# Editing a minibinder against a MarR family regulator

The target is a DNA-binding transcriptional regulator of the MarR family. Its binding site is helical, running from a largely nonpolar patch through a charged stretch to a region contributed by neighboring helices.

Target sequence: MPDEMALLVADVFEAAGLLRRSGEAIAATEGQTQARWQLLSVVSEESLTVAQAARRLGIARQGVQRVANDLVREDLAAFRPNPDHRGSPLLALTPHGHLVLDRITVRAADVHRELTADIPAEEIARARALLHRVIEQVHRHEADGRTPPG

Starting minibinder, 74 residues: MSELYEALMRFLNNTAYDIETQYISDGLYDMIMGELEAAKEFSKVAGLSKEELRLILEEIDRVMKMLKEKVKAQ

This is the structural model for those sequences.
Amino acid sequence: MPDEMALLVADVFEAAGLLRRSGEAIAATEGQTQARWQLLSVVSEESLTVAQAARRLGIARQGVQRVANDLVREDLAAFRPNPDHRGSPLLALTPHGHLVLDRITVRAADVHRELTADIPAEEIARARALLHRVIEQVHRHEADGRTPPG
Amino acid sequence: MSELYEALMRFLNNTAYDIETQYISDGLYDMIMGELEAAKEFSKVAGLSKEELRLILEEIDRVMKMLKEKVKAQ
């Protein structure tokens, strides 16, 4: 007998991979990658160190450093002095970086509209609510136990 | 094979396709490796049969190796 929760988890893995592929295609329209797009987005609202950006993105610091170096090389971002931590410069977008991010964002909105053209907005909202509830239950289980399931 | 096995295999096949067809930046490497590591831990507790688990773990390890080799070749 299938465990519906296990099937949902497998569907989440599959959807995440397919949506990541979609994100790569979107970013590519501006000569970028999804990783670069994510970094542009996360620092667009405030300058961050590489370590701070890595924590927000949930990926390894070394990977973020390489993406940041790529953005700087292309003049999409620049490192600035960090008055709080001399050895940890702040990454900020240049005006060109903001422009590129804006274009990617417009393209993403178009693609998402196309992907969901036949899916009522309320169904999308219900799916988000379901996933939020699952996330909350996992957090609660971790708080009540020692080891989360996964 | 169970429906669960088939769902995990679709994820792995799609991931392998992405590795073969994309330039693997450090950010993409970290995202893919993290997904594979999470799927590996989930698979151990997901209710797969012994044979299904063995096949899934072998495929995850193969895709992880594929990712590492792709980065070296770039």

All structures here are predicted, and every effect on binding is a computational judgment of the modelled interface, with nothing measured. Each design is compared with the parent sequence, the best one so far, and edits always refer to the binder.

## The nonpolar patch

What does L4I/A39G do, given that binder L4 rests on target A6 and L7, and binder A39 on target F13? It is expected to reduce affinity, and the complex cannot be modelled with confidence. Isoleucine branches closer to the backbone and glycine tends to loosen a helix, so either could be responsible.

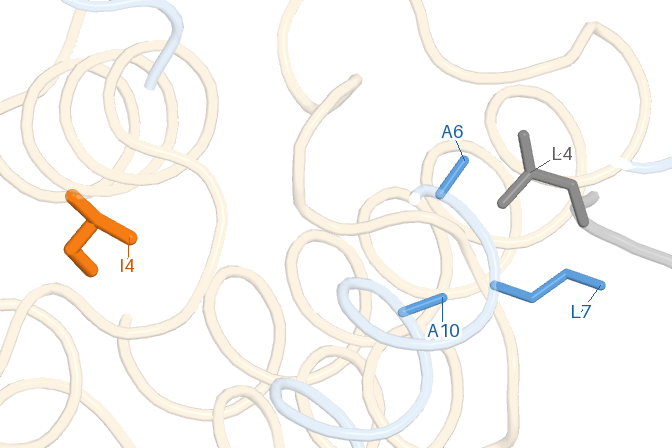
L4I overlaid on the parent's pose near target A6, L7 and A10, with the old side chain gray, the new one orange and target residues blue. Each close-up shows one of several predicted models, with close polar atoms joined by dashes; the text counts only contacts that most of the models share.

What about A39S alone, at the same contact with target F13? This edit is predicted to be deleterious, and no reliable pose emerges. A hydroxyl is probably a poorer neighbor for the aromatic ring than alanine's methyl group.

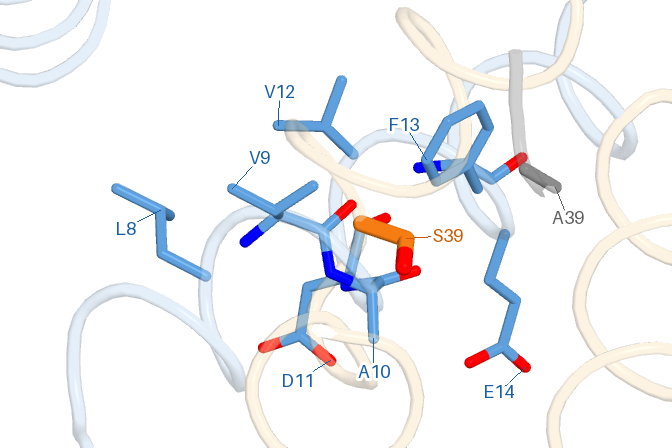
A39S overlaid on the parent's pose, with target residues L8 through E14.

How does A7W/A39G/F42W fare, when binder A7 grazes target A10, A39 meets target F13, and F42 covers target A6, V9 and F13? Affinity is expected to fall, and the binder's placement becomes uncertain. The tryptophans may crowd the patch, though the glycine could also be to blame.

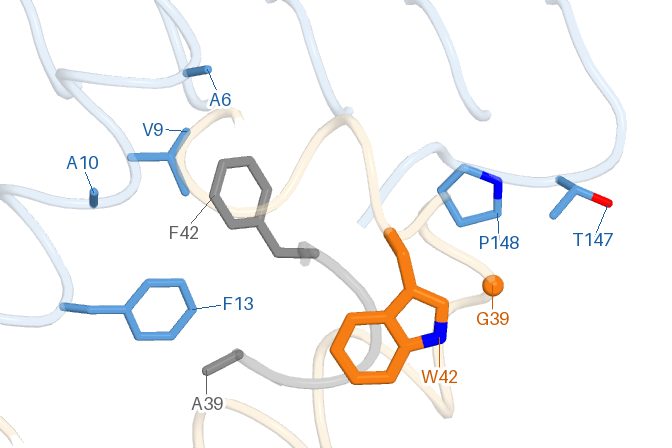
F42W and A39G overlaid on the parent's pose near target A6, V9, A10 and F13.

## The central arginines

Binder N14 makes a backbone hydrogen bond with target R21, and binder I32 lies against target R20, so what follows from N14I/I32N? The pair is predicted to be deleterious and gives no dependable model. One edit removes a polar group and the other removes nonpolar surface, and their effects cannot be separated.

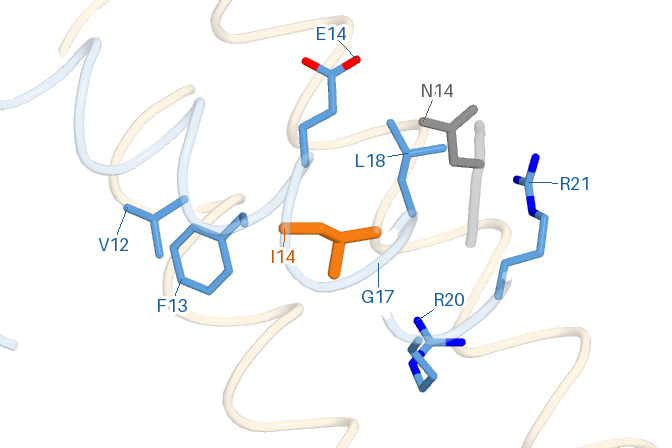
N14I overlaid on the parent's pose near target G17, L18, R20 and R21.

What happens with D18N, where the binder's aspartate forms salt bridges with target R20 and R21? The edit is expected to reduce affinity, and the pose is no longer well defined. Asparagine has nearly the same shape without the charge, which suggests that the charge matters here.

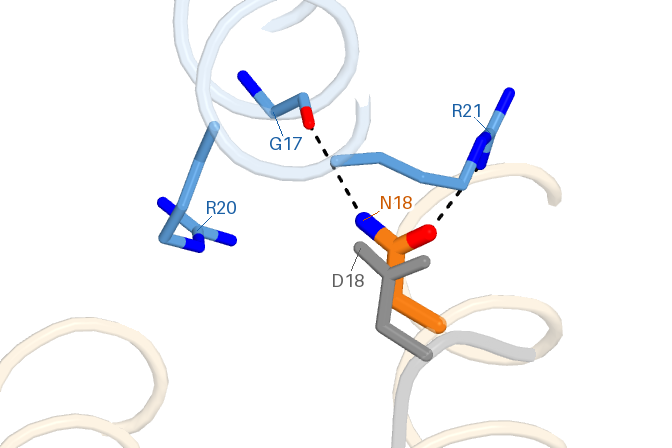
D18N with target G17, R20 and R21.

## Around target F13

How does F42R affect the spot where the binder's ring covers target A6, V9 and F13? It is predicted to be deleterious, with no trustworthy pose. A charged, flexible side chain is probably a poor match for these nonpolar residues.

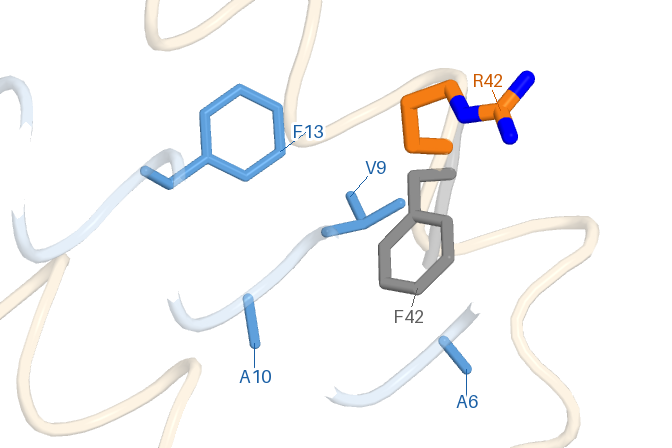
F42R with target A6, V9, A10 and F13.

And F42M, replacing the same ring with a nonpolar chain? Affinity is expected to drop, and the placement is again unresolved. Hydrophobicity alone seems insufficient, so the ring's flat, rigid shape may count.

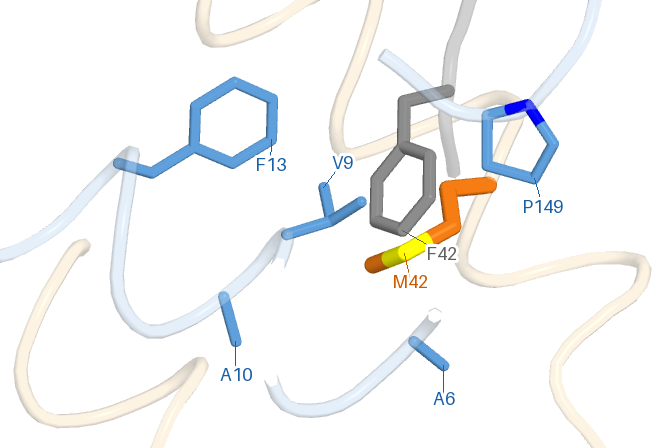
F42M with target A6, V9, A10 and F13.

What comes of R10Q/F11M, when binder R10 forms a salt bridge with target E14 and binder F11 leans on target F13 and E14? The prediction is deleterious, and no convincing complex forms in the model. Losing the charge, the ring or both could account for it.

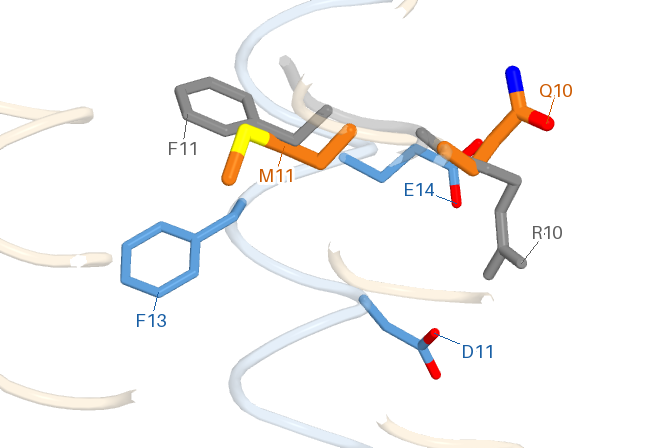
R10Q and F11M with target D11, F13 and E14.

## Along the binder's second helix

Binder G27 only brushes target A35 and I59, so what does G27D do? It is expected to enhance affinity, and this design becomes the parent sequence. The aspartate settles against target A35, plausibly filling space that glycine leaves empty, and may also steady the helix.

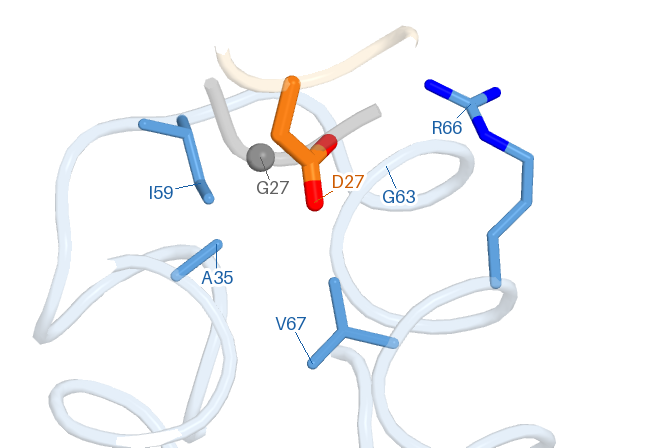
G27D with target A35, I59, G63, R66 and V67.

How does L28H/F42Y turn out, with binder L28 now only grazing target R20 and E24, and F42 on the nonpolar patch? It is predicted to be strongly deleterious, leaving no credible pose. Tyrosine's hydroxyl may not fit the patch, but the histidine could contribute too.

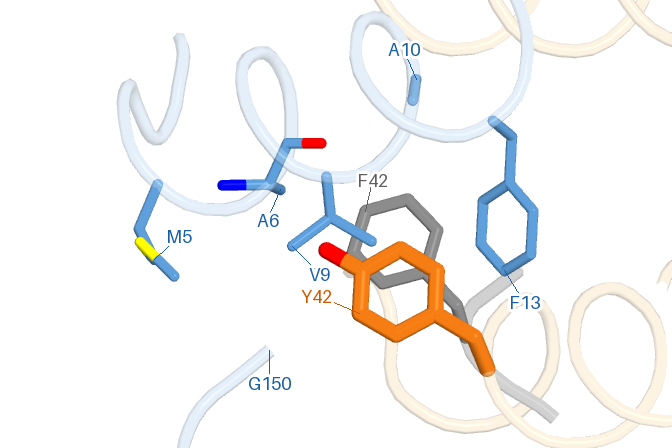
F42Y with target A6, V9, A10 and F13.

What about D26E/A38G/K50E, where binder D26 just reaches target R66, A38 sits on target F13, and K50 makes no lasting contact? The set is predicted to be beneficial, and all three edits carry forward. E26 lies along target R66 and forms a salt bridge, while G38 retains only a faint touch on target F13 and E50 stays off the interface. Glutamate's extra reach is the likeliest reason, although this design does not isolate it.

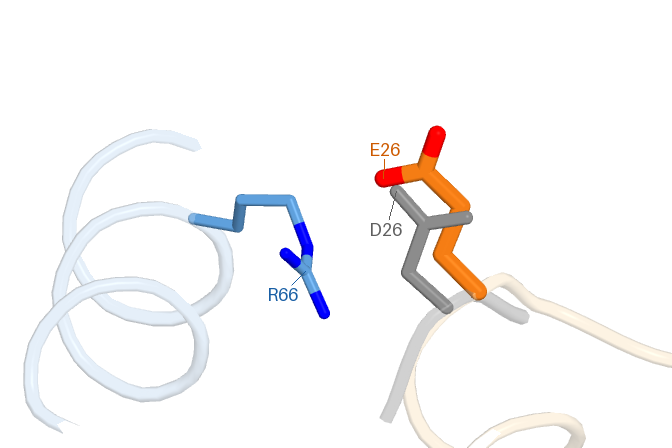
D26E with target R66.

## In and beside the nonpolar patch

What is the effect of A7K, at a binder alanine that skims target A10, D11 and E14? Affinity is expected to rise, and the edit joins the parent sequence. The lysine packs against target L7, A10 and D11 and forms a salt bridge with D11. Its long carbon chain and charged tip seem to suit this boundary between nonpolar and acidic surface.

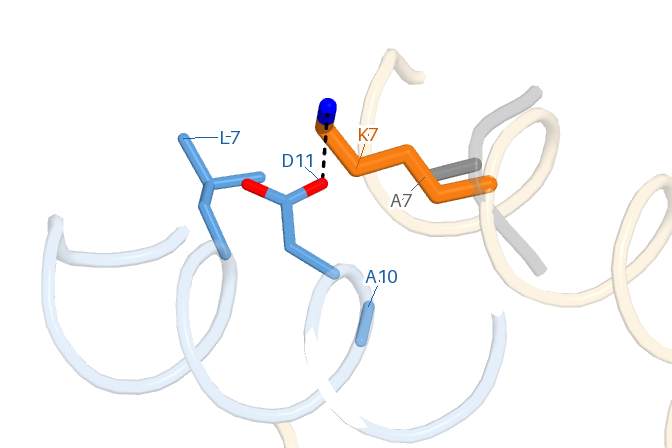
A7K with target L7, A10 and D11.

How does this parent respond to F42E, at the ring over target A6, V9 and F13? The edit is predicted to be deleterious. Glutamate still meets target V9 and F13 but loses A6, and it probably pays a price for bringing charge onto nonpolar surface.

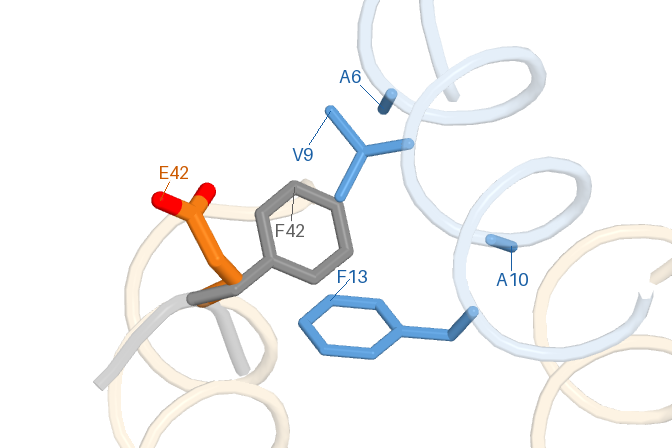
F42E with target A6, V9, A10 and F13.

What does A46L do in a binder loop, where the alanine lightly touches target A6? It is expected to reduce affinity. Leucine packs on target A6 and V9, and binder N14 picks up target L18, but binder F42 loses its contact with A6. The larger side chain may be competing with the ring for space.

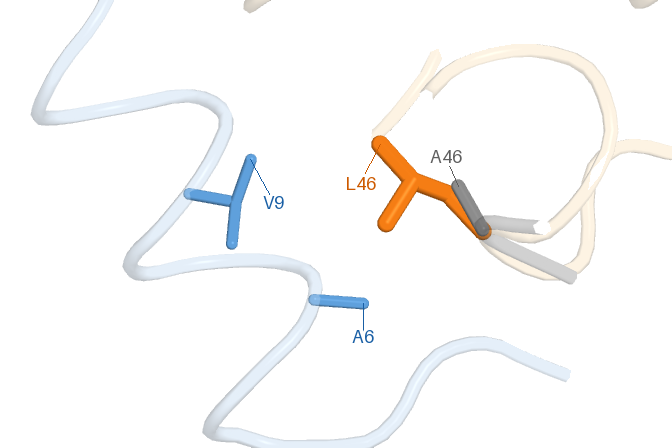
A46L with target A6 and V9.

## The two ends of the site

Binder K7 pairs with target D11, E26 pairs with target R66, and D27 rests on target A35, so what happens with K7A/E26D/D27G? A large loss of affinity is expected. Both salt bridges vanish and G27 has no stable contact, although binder I32 regains target R20. These edits restore the starting residues, supporting the combined value of K7, E26 and D27 without ranking them.

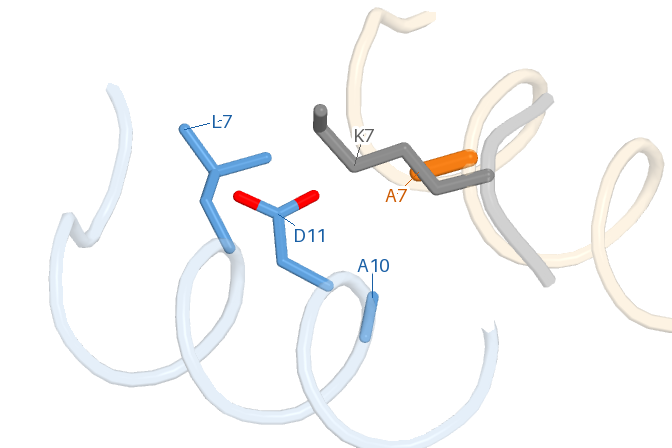
K7A with target L7, A10 and D11.

What about E26K alone, at the glutamate paired with target R66? It is predicted to be deleterious. Lysine still lies against R66, and binder N14 gains target L18, but the salt bridge is gone. Taken with the shorter aspartate, this suggests that the position needs both reach and negative charge.

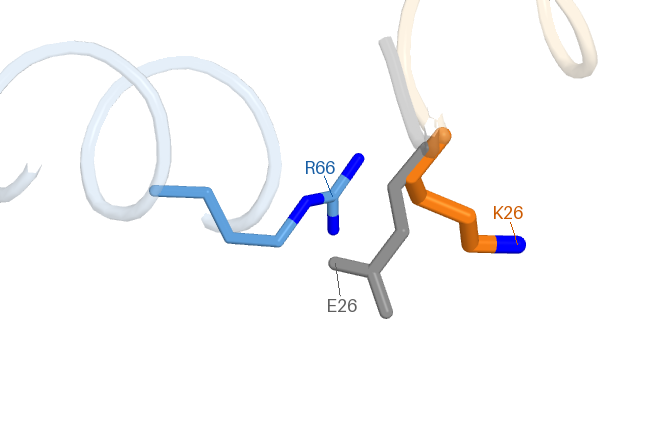
E26K with target R66.

## From target F13 to the arginines

How does F11Y/F42K fare, with binder F11 on target F13 and E14, and F42 on target A6, V9 and F13? Affinity is expected to fall sharply, and the model cannot place the binder reliably. Both edits add polarity around target F13, and either may be at fault.

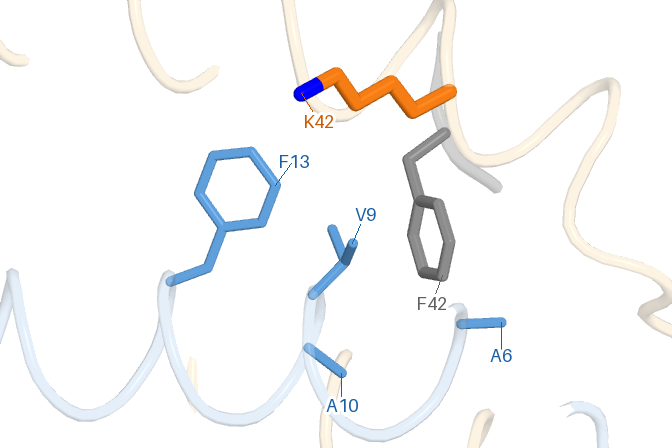
F42K with target A6, V9, A10 and F13.

What results from N14R/F42L, changing the binder residue hydrogen-bonded to target R21 along with the ring on the patch? The pair is predicted to be highly deleterious, and the pose is uncertain. Arginine might be repelled by target R20 and R21, while leucine may not reproduce the ring's fit.

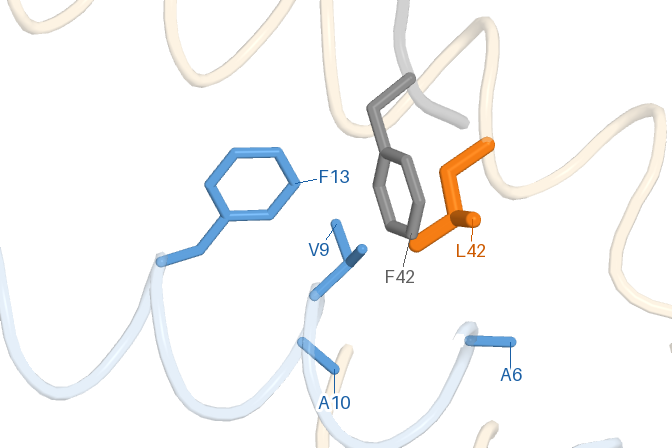
F42L with target A6, V9, A10 and F13.

What does T15V/S25T do, given that neither binder residue has a steady target contact? It is expected to enhance affinity, and both edits are kept. V15 grazes target R20 and T25 stays clear, while binder N14 gains target L18 and binder I32 regains R20. Those last two contacts also appear in poorer designs, so the contacts do not clearly explain the gain.

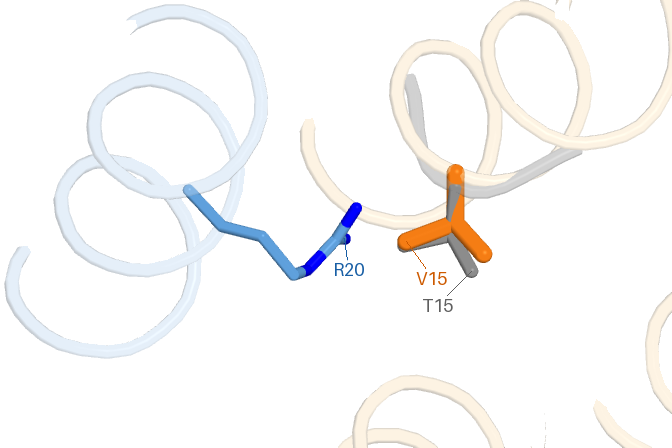
T15V with target R20.

## What the target wants

The best design carries A7K/T15V/S25T/D26E/G27D/A38G/K50E. It has a confidently modelled interface and is predicted to bind far better than the starting sequence.

Final sequence: MSELYEKLMRFLNNVAYDIETQYITEDLYDMIMGELEGAKEFSKVAGLSEEELRLILEEIDRVMKMLKEKVKAQ

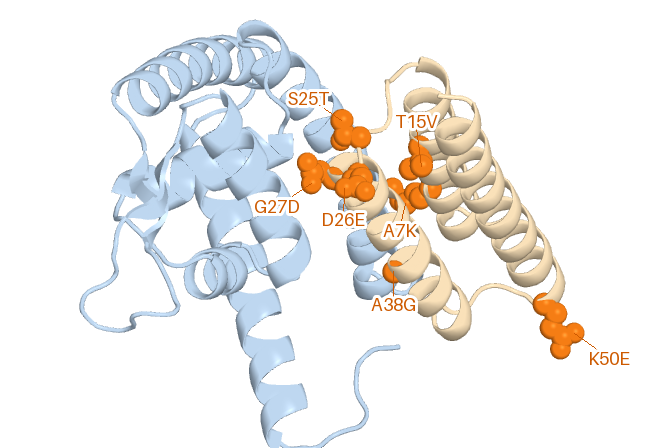
The final complex, with the target pale blue, the binder pale orange and side chains that differ from the start as orange spheres.

The predictions favor nonpolar cover around target A6, V9 and F13, supplied by binder F42 and A39, with L4 and F11 alongside. Every design that replaces F42 scores worse, although only arginine, methionine and glutamate are tried alone. Serine at binder position 39 and leucine at 46 are also disfavored.

Elsewhere, the predictions favor complementary charges on side chains long enough to reach. Binder K7 and R10 meet target D11 and E14, binder D18 and E35 serve the target's R20 and R21 pair, and binder E26 and D30 meet target R66. Binder N14 keeps its hydrogen bond with target R21, and aspartate is preferred to glycine at binder position 27 despite lying near the like-charged target D70. The changes to avoid, by these predictions, are neutralizing binder D18, reversing the charge of E26, and crowding the nonpolar patch or adding polarity to it.